# Mutating a minibinder against a bacterial ABC transporter protein

A phenylalanine sits in a loop just beyond a pair of aspartates, placing an oily ring near negative charge. It marks our site on the target, a putative cobalt ABC transporter ATP-binding protein from bacteria.

Target sequence: MTDRTAVPILALEQATYRYAGRERGVLHACSIALGGEKVGLIGPNGSGKTTLLQCLIGILQPHAGVLRFKGEIVADKNSLRTMRRHVGFVFQQADDQLFSPTVLEDVAFGPLNLGMTPEEAEAIARSTLASLGLSGYEARVCHRLSGGEKRLVALATVLAMSPELLLLDEPTNDLDPVMRKRIISIVNKLPQGMLIVSHDWDFLSRTVSSCLAMEDGRLTPVPMDVLHSHRHGDTADGDPQRPHLHATRPVNCG

Starting binder, 65 residues: MDFVKKFNSLSEEEKELLEKFLEERQEKSLSYDEVVEAIRSSKIKDPKLRRKLIFKVFLYIFFTE

Predicted structure:
Amino acid sequence: MTDRTAVPILALEQATYRYAGRERGVLHACSIALGGEKVGLIGPNGSGKTTLLQCLIGILQPHAGVLRFKGEIVADKNSLRTMRRHVGFVFQQADDQLFSPTVLEDVAFGPLNLGMTPEEAEAIARSTLASLGLSGYEARVCHRLSGGEKRLVALATVLAMSPELLLLDEPTNDLDPVMRKRIISIVNKLPQGMLIVSHDWDFLSRTVSSCLAMEDGRLTPVPMDVLHSHRHGDTADGDPQRPHLHATRPVNCG
Amino acid sequence: MDFVKKFNSLSEEEKELLEKFLEERQEKSLSYDEVVEAIRSSKIKDPKLRRKLIFKVFLYIFFTE
Repeated sequence: MTDRTAVPILALEQATYRYAGRERGVLHACSIALGGEKVGLIGPNGSGKTTLLQCLIGILQPHAGVLRFKGEIVADKNSLRTMRRHVGFVFQQADDQLFSPTVLEDVAFGPLNLGMTPEEAEAIARSTLASLGLSGYEARVCHRLSGGEKRLVALATVLAMSPELLLLDEPTNDLDPVMRKRIISIVNKLPQGMLIVSHDWDFLSRTVSSCLAMEDGRLTPVPMDVLHSHRHGDTADGDPQRPHLHATRPVNCG
Repeated sequence: MDFVKKFNSLSEEEKELLEKFLEERQEKSLSYDEVVEAIRSSKIKDPKLRRKLIFKVFLYIFFTE
């Protein structure tokens, strides 16, 4: 049993944020602590989810509150760099994480930047690809991969860095059902704690142990039984894109 | 600005726009939020292009800083 008073891997404490030139704040005293468990985050577009993620990875500095990595305040360039080595971010669009001509080059990129030799980086990249069922993909050209294959390679680029925590932004968006099931299986097998931002409630119901909702810049817990009642096959509609139990807000912000 | 060349989803014109905003950021020591506002208040009329550039600024900072 995990000690509930244990120091989180990453925590944002009482974060308040307003963009320059805007009258209305986006985050209102938001607190979130991420450790070894998988946590879902739902909410309508424009509610503050992207801003929260950007605060969690230190790109936005909140006007009030603090970011902590393993209990230590993250505020300077060195502490940000240290935190980002251990916190992996998987972006919604795989093309935003794939920069090299071949799969091997993309997956080896992070290890090389950590100062590993080319031989060490390739070994890690090959091992990481194998763990995701992508043995044999090393020489393939990234832009010729299917969207689902690109998603797995993007995940591989992050996993090759051996992160302790993953931030996943809409990991099942635009995936066919076969690949969606594969992502569910992979997420459930990975030992890392996670924050998973998704409008796909069925996916969240199959992967996370707790869930939060962002509403008008405020975070509130969502009971897991709410997510289970909206799993695919629990309703006559069967639409995995039906995003809300509490609200009918549109999901149209990228 | 060598990393900007790696953004394969951007046209050369879009890369030039991104580089200009990143250069302004460096010259004026702008925060990410301030660059976002500069893009939103710019002459770029296409909201999809503004959103794309804003996100590429975020990616640039994330991967290079």

Every structure and outcome here is computed rather than measured. Each round mutates the best design so far and is compared with it. Mutated positions belong to the binder, and the residues they touch belong to the target.

## Round 1: I to L at position 61, F to I at position 63

In the binder's fourth helix, I61 rests against I59, and F63 against F91 and F99. Are these mutations expected to increase affinity?

Prediction: No; a decrease is expected, and both are dropped. L61 trades its packing for a backbone hydrogen bond to R84, while I63 touches F99 and F109 but not F91. Either lost contact could be responsible.

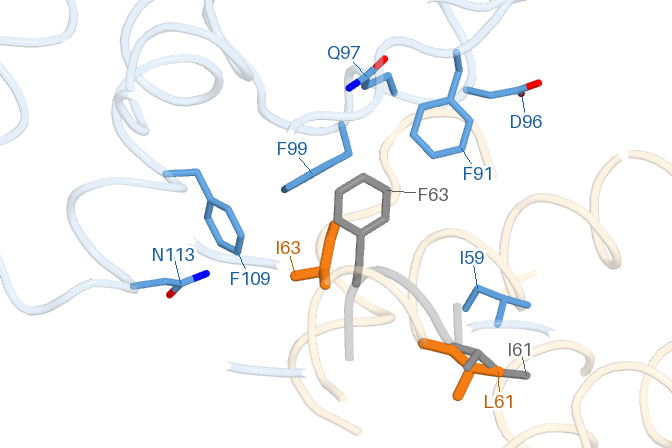
Mutations at positions 61 and 63, old side chains gray and new ones orange, with target residues including I59, F91 and F99 in blue. Each close-up shows one of several predicted models, with close polar atoms joined by dashes; only those that persist from model to model count as bonds in the text.

## Round 2: F to Y at position 7, D to Y at position 33

Loop residue F7 touches F99. In the third helix, D33 lies against Y19 and A20 and hydrogen-bonds to Y17 and the A20 backbone. Does this variant show enhanced affinity?

Prediction: No, predicted affinity is greatly diminished. No reliable binding arrangement emerges. Tyrosine may disrupt the small aspartate's hydrogen bonds, but neither mutation is tested alone.

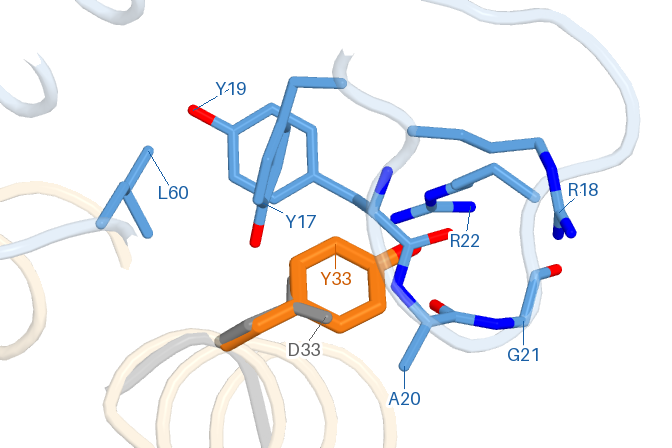
D to Y at position 33, overlaid on the earlier pose near target Y17, Y19 and A20.

## Round 3: F to V at position 7, E to Y at position 37

F7 leans on F99, while third-helix E37 only grazes A20. Is this pair likely to make the binder stickier?

Prediction: No, likely less sticky. V7 scarcely reaches F99, and Y37 finds no lasting partner. Losing contact between aromatic rings is a plausible cause.

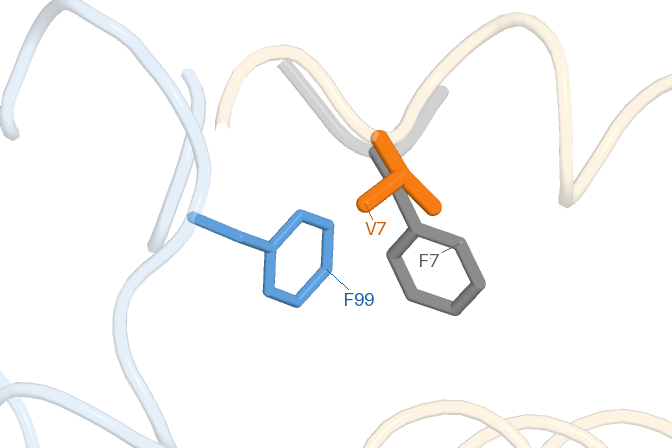
F to V at position 7 beside target F99, with the old binder overlaid on the new pose.

## Round 4: E to D at position 65

The binder's terminal E65 brushes K77, R81 and R84. For binding, is a shorter acid an upgrade or a downgrade?

Prediction: Neither; it is modelled as a sideways move, so E65 stays. D65 keeps the same charge and faint contacts, and new contacts elsewhere bring no clear benefit.

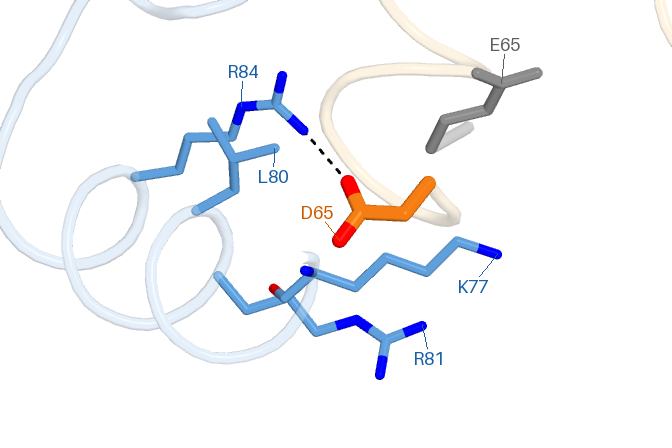
E to D at position 65 near target K77, R81 and R84.

## Round 5: D to E at position 2

D2, in the first helix, has no steady partner. Might lengthening it make the binder weaker?

Prediction: Not weaker; it is predicted to be stronger, and E2 is kept. It too lacks a partner, so local contacts don't explain the gain. Elsewhere, binder F3 meets N113, S9 hydrogen-bonds to the F99 backbone, D33 meets L60, and R40 no longer sits near the like-charged R22.

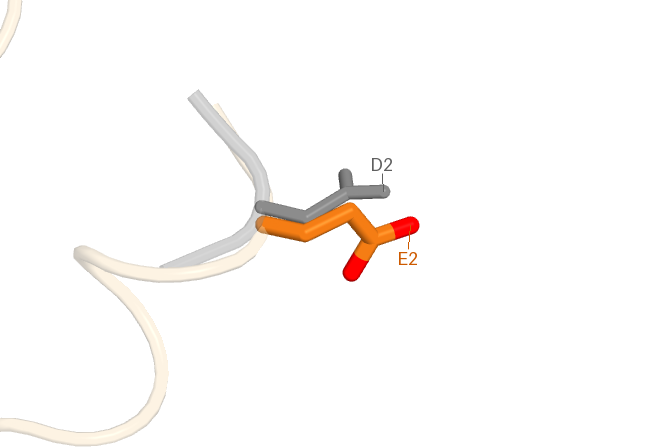
D to E at position 2, with the old binder overlaid on the new pose and no target residue nearby.

## Round 6: K to Q at position 6, S to D at position 9

First-helix K6 touches F109 and hydrogen-bonds to N113. Loop residue S9 lies against F99 and bonds to its backbone. Is an increase in affinity expected?

Prediction: Yes, an increase is expected, and both carry forward. Q6 preserves lysine's contacts, while D9 touches F99 without serine's hydrogen bonds. Binder N8 gains P101 and F63 gains L114, so the benefit may be indirect.

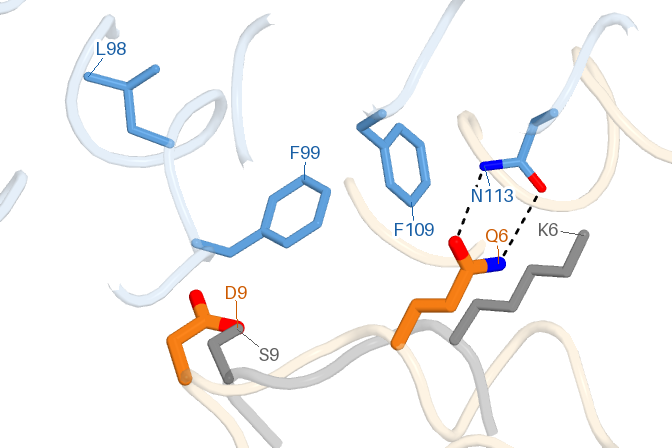
Mutations at positions 6 and 9 near target F99, F109 and N113.

## Round 7: N to L at position 8, F to M at position 58

Loop residue N8 touches P101, and fourth-helix F58 nestles among I57, I59, F89 and F91. Does the variant show enhanced affinity?

Prediction: No, computed affinity is sharply diminished. The complex is too uncertain to read contacts from, though flexible methionine may be a poor substitute for a rigid ring.

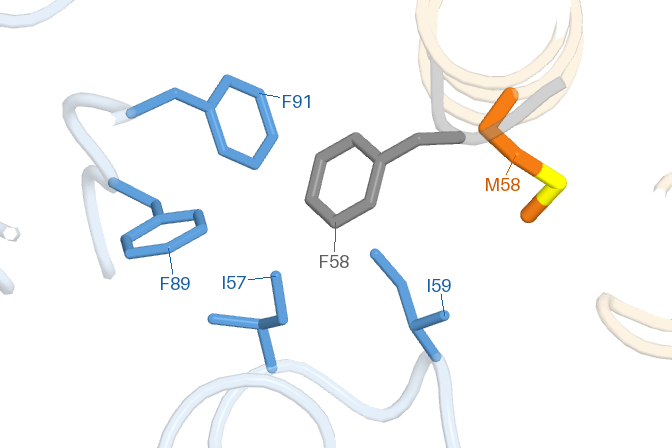
F to M at position 58 among target I57, I59, F89 and F91.

## Round 8: F to W at position 55, F to M at position 58

F55 touches F91, D96 and Q97, one helical turn from F58 in its hydrophobic patch. Is this combination likely to be stickier?

Prediction: No, likely far less sticky, again without a trustworthy pose. Suspicion falls on M58, shared with the previous round, but bulky tryptophan could also contribute.

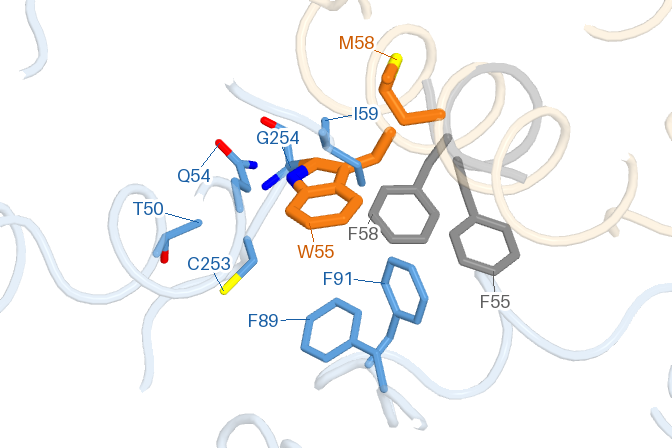
Mutations at positions 55 and 58 near target Q54, I59, F89 and F91.

## Round 9: D to F at position 9

Binder D9 sits against F99. Is an aromatic ring here an upgrade or a downgrade?

Prediction: A large predicted downgrade, with no dependable placement on the target. Since serine and aspartate are both accommodated, this loop may need a small polar residue, even beside a target ring.

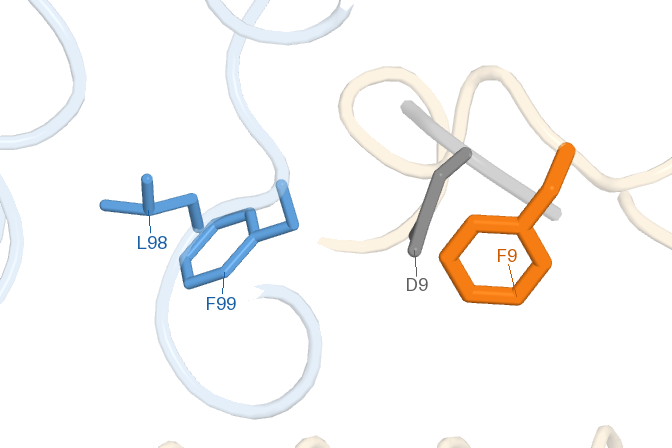
D to F at position 9 near target L98 and F99.

## Round 10: F to Y at position 55, K to R at position 56

In the fourth helix, F55 contacts F91, D96 and Q97, while K56 only skims D96 and F99. Could these mutations weaken binding?

Prediction: No, modelled binding is stronger, and both are kept. Y55 retains F91 and D96, while R56 hydrogen-bonds to the backbones of D95, D96 and L98. Arginine's branched tip suits a cluster of backbone oxygens, which may explain the gain, although its share is not isolated.

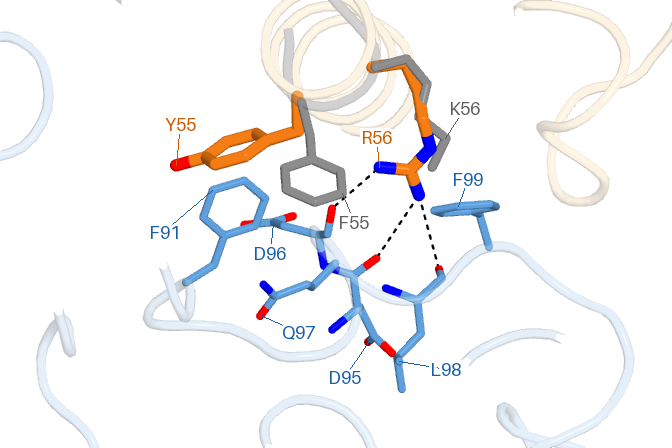
Mutations at positions 55 and 56 near target F91, D95, D96 and L98.

## Round 11: L to H at position 59, I to V at position 61

On the same helix, L59 presses against F91 and F99. I61 touches I59, and its backbone hydrogen-bonds to R84. Should we expect higher affinity?

Prediction: No; a large decrease is expected. H59 keeps both rings and adds Q97, but V61 loses steady contact. Polar histidine among oily rings and valine's shorter reach could each be costly.

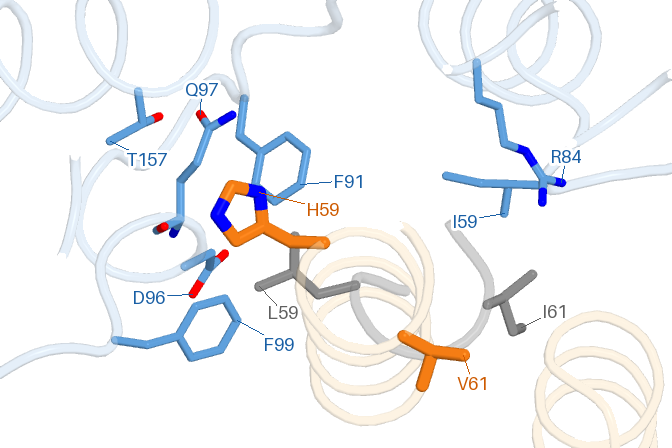
Mutations at positions 59 and 61 near target I59, R84, F91 and F99.

## Round 12: F to V at position 58

Binder F58 now contacts I59, F89 and F91. Does valine enhance affinity?

Prediction: No, predicted affinity is diminished. V58 keeps I59 and F91 but misses F89, suggesting that this patch rewards reach as well as oiliness.

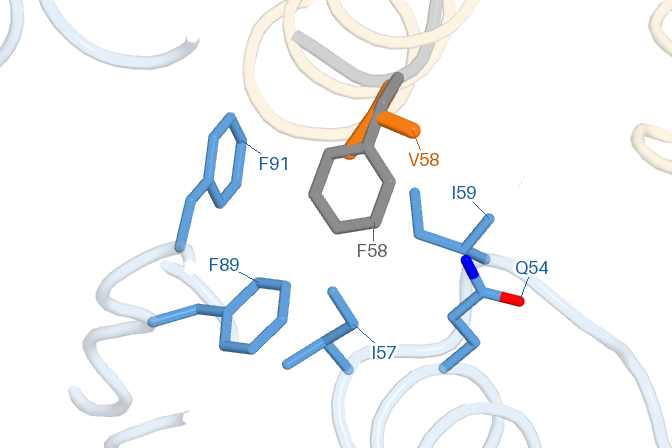
F to V at position 58 near target I59, F89 and F91.

## Round 13: Q to K at position 6

Binder Q6 rests on F109. Is restoring lysine likely to make the binder stickier?

Prediction: No, likely unchanged, so Q6 stays. K6 also rests on F109, perhaps through the hydrocarbon stem that both side chains offer.

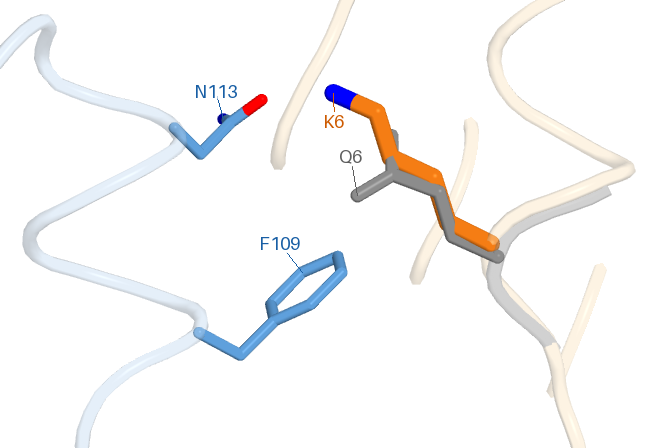
Q to K at position 6 near target F109 and N113.

## Round 14: F to I at position 58, E to Q at position 65

F58 spans I59, F89 and F91, while E65 grazes K77, L80 and R84. Is this pair an upgrade or a downgrade?

Prediction: A computed downgrade. Q65 keeps the faint contacts, but I58 misses F89, and binder R56 loses its bond to L98. The resemblance to valine points toward position 58.

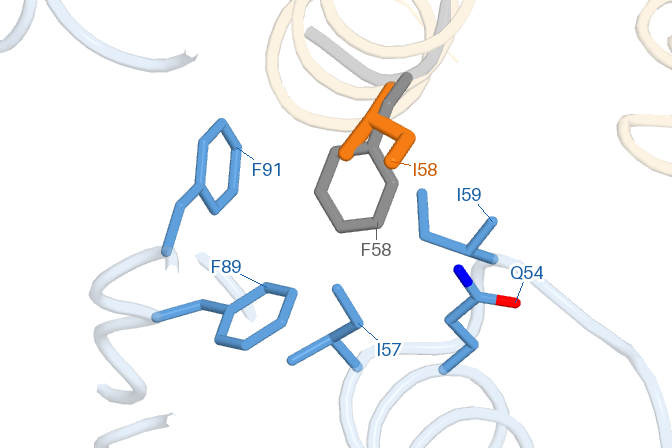
F to I at position 58 near target I59, F89 and F91.

## Round 15: F to I at position 3, F to D at position 58

First-helix F3 touches F109, and F58 lies against I59, F89 and F91. Would you expect a weaker binder?

Prediction: Yes, a far weaker one is predicted. I3 keeps F109 and adds N113, but D58 retains only I59. Putting a charge in an oily patch is probably the larger penalty.

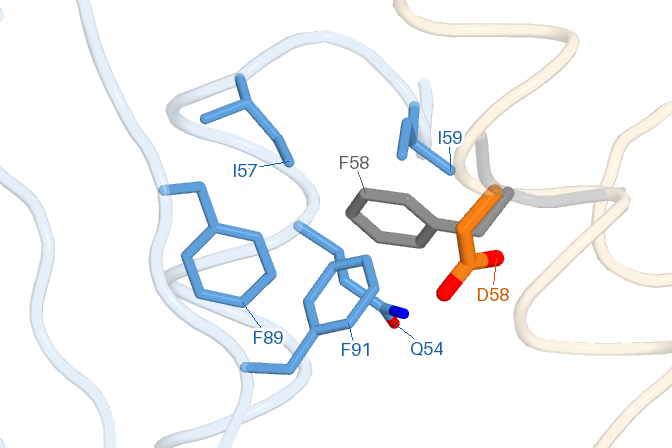
F to D at position 58 near target I59, F89 and F91.

## Round 16: S to T at position 11, R to Y at position 56

Loop residue S11 has no regular partner, while R56 bonds to the backbones of D95, D96 and L98. Is affinity expected to rise?

Prediction: No; a decrease is expected. T11 remains unengaged, and Y56 exchanges those bonds for contact with F99. The added packing apparently cannot replace arginine's hydrogen bonds.

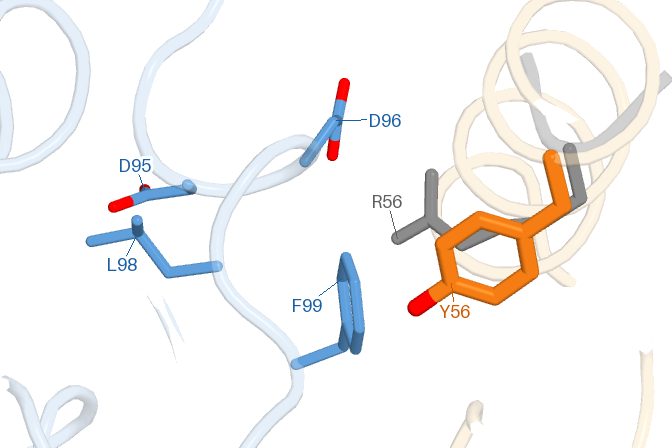
R to Y at position 56 near target D95, D96, L98 and F99.

## What this target wants

The best design overall carries E2, Q6, D9, Y55 and R56, and is predicted to bind far better than the start, with a confidently modelled interface.

Final sequence: MEFVKQFNDLSEEEKELLEKFLEERQEKSLSYDEVVEAIRSSKIKDPKLRRKLIYRVFLYIFFTE

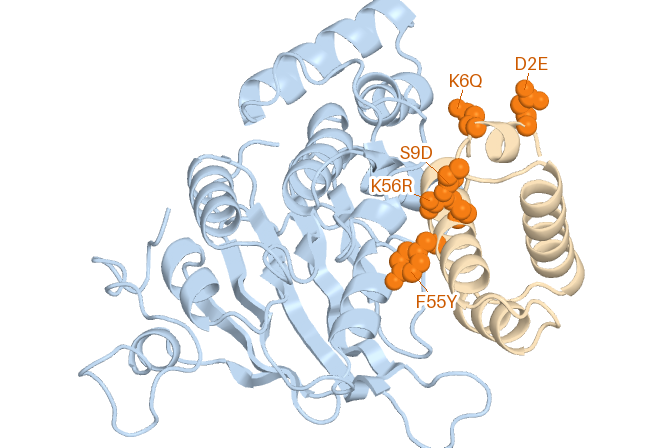
The final complex, target pale blue and binder pale orange, with mutated side chains as orange spheres.

The predictions favor a hydrophobic face on the binder's fourth helix. Phenylalanine at 58 reaches target I59, F89 and F91, supported by binder Y55, L59, I61, F62 and F63. Beside this face, arginine at 56 supplies hydrogen bonds to the target's loop backbone.

Toward the binder's start, F3 and either glutamine or lysine at 6 meet target F109, while a ring at 7 and small polar residues at 8 and 9 appear to suit target F99. Binder Y32 covers target I59 and L60, and binder D33 hydrogen-bonds to target Y17 and A20.

The predictions disfavor shrinking position 58 or placing phenylalanine at 9. Paired mutations also caution, less directly, against charge at 58, polarity at 59, and replacing F7, D33, R56 or I61.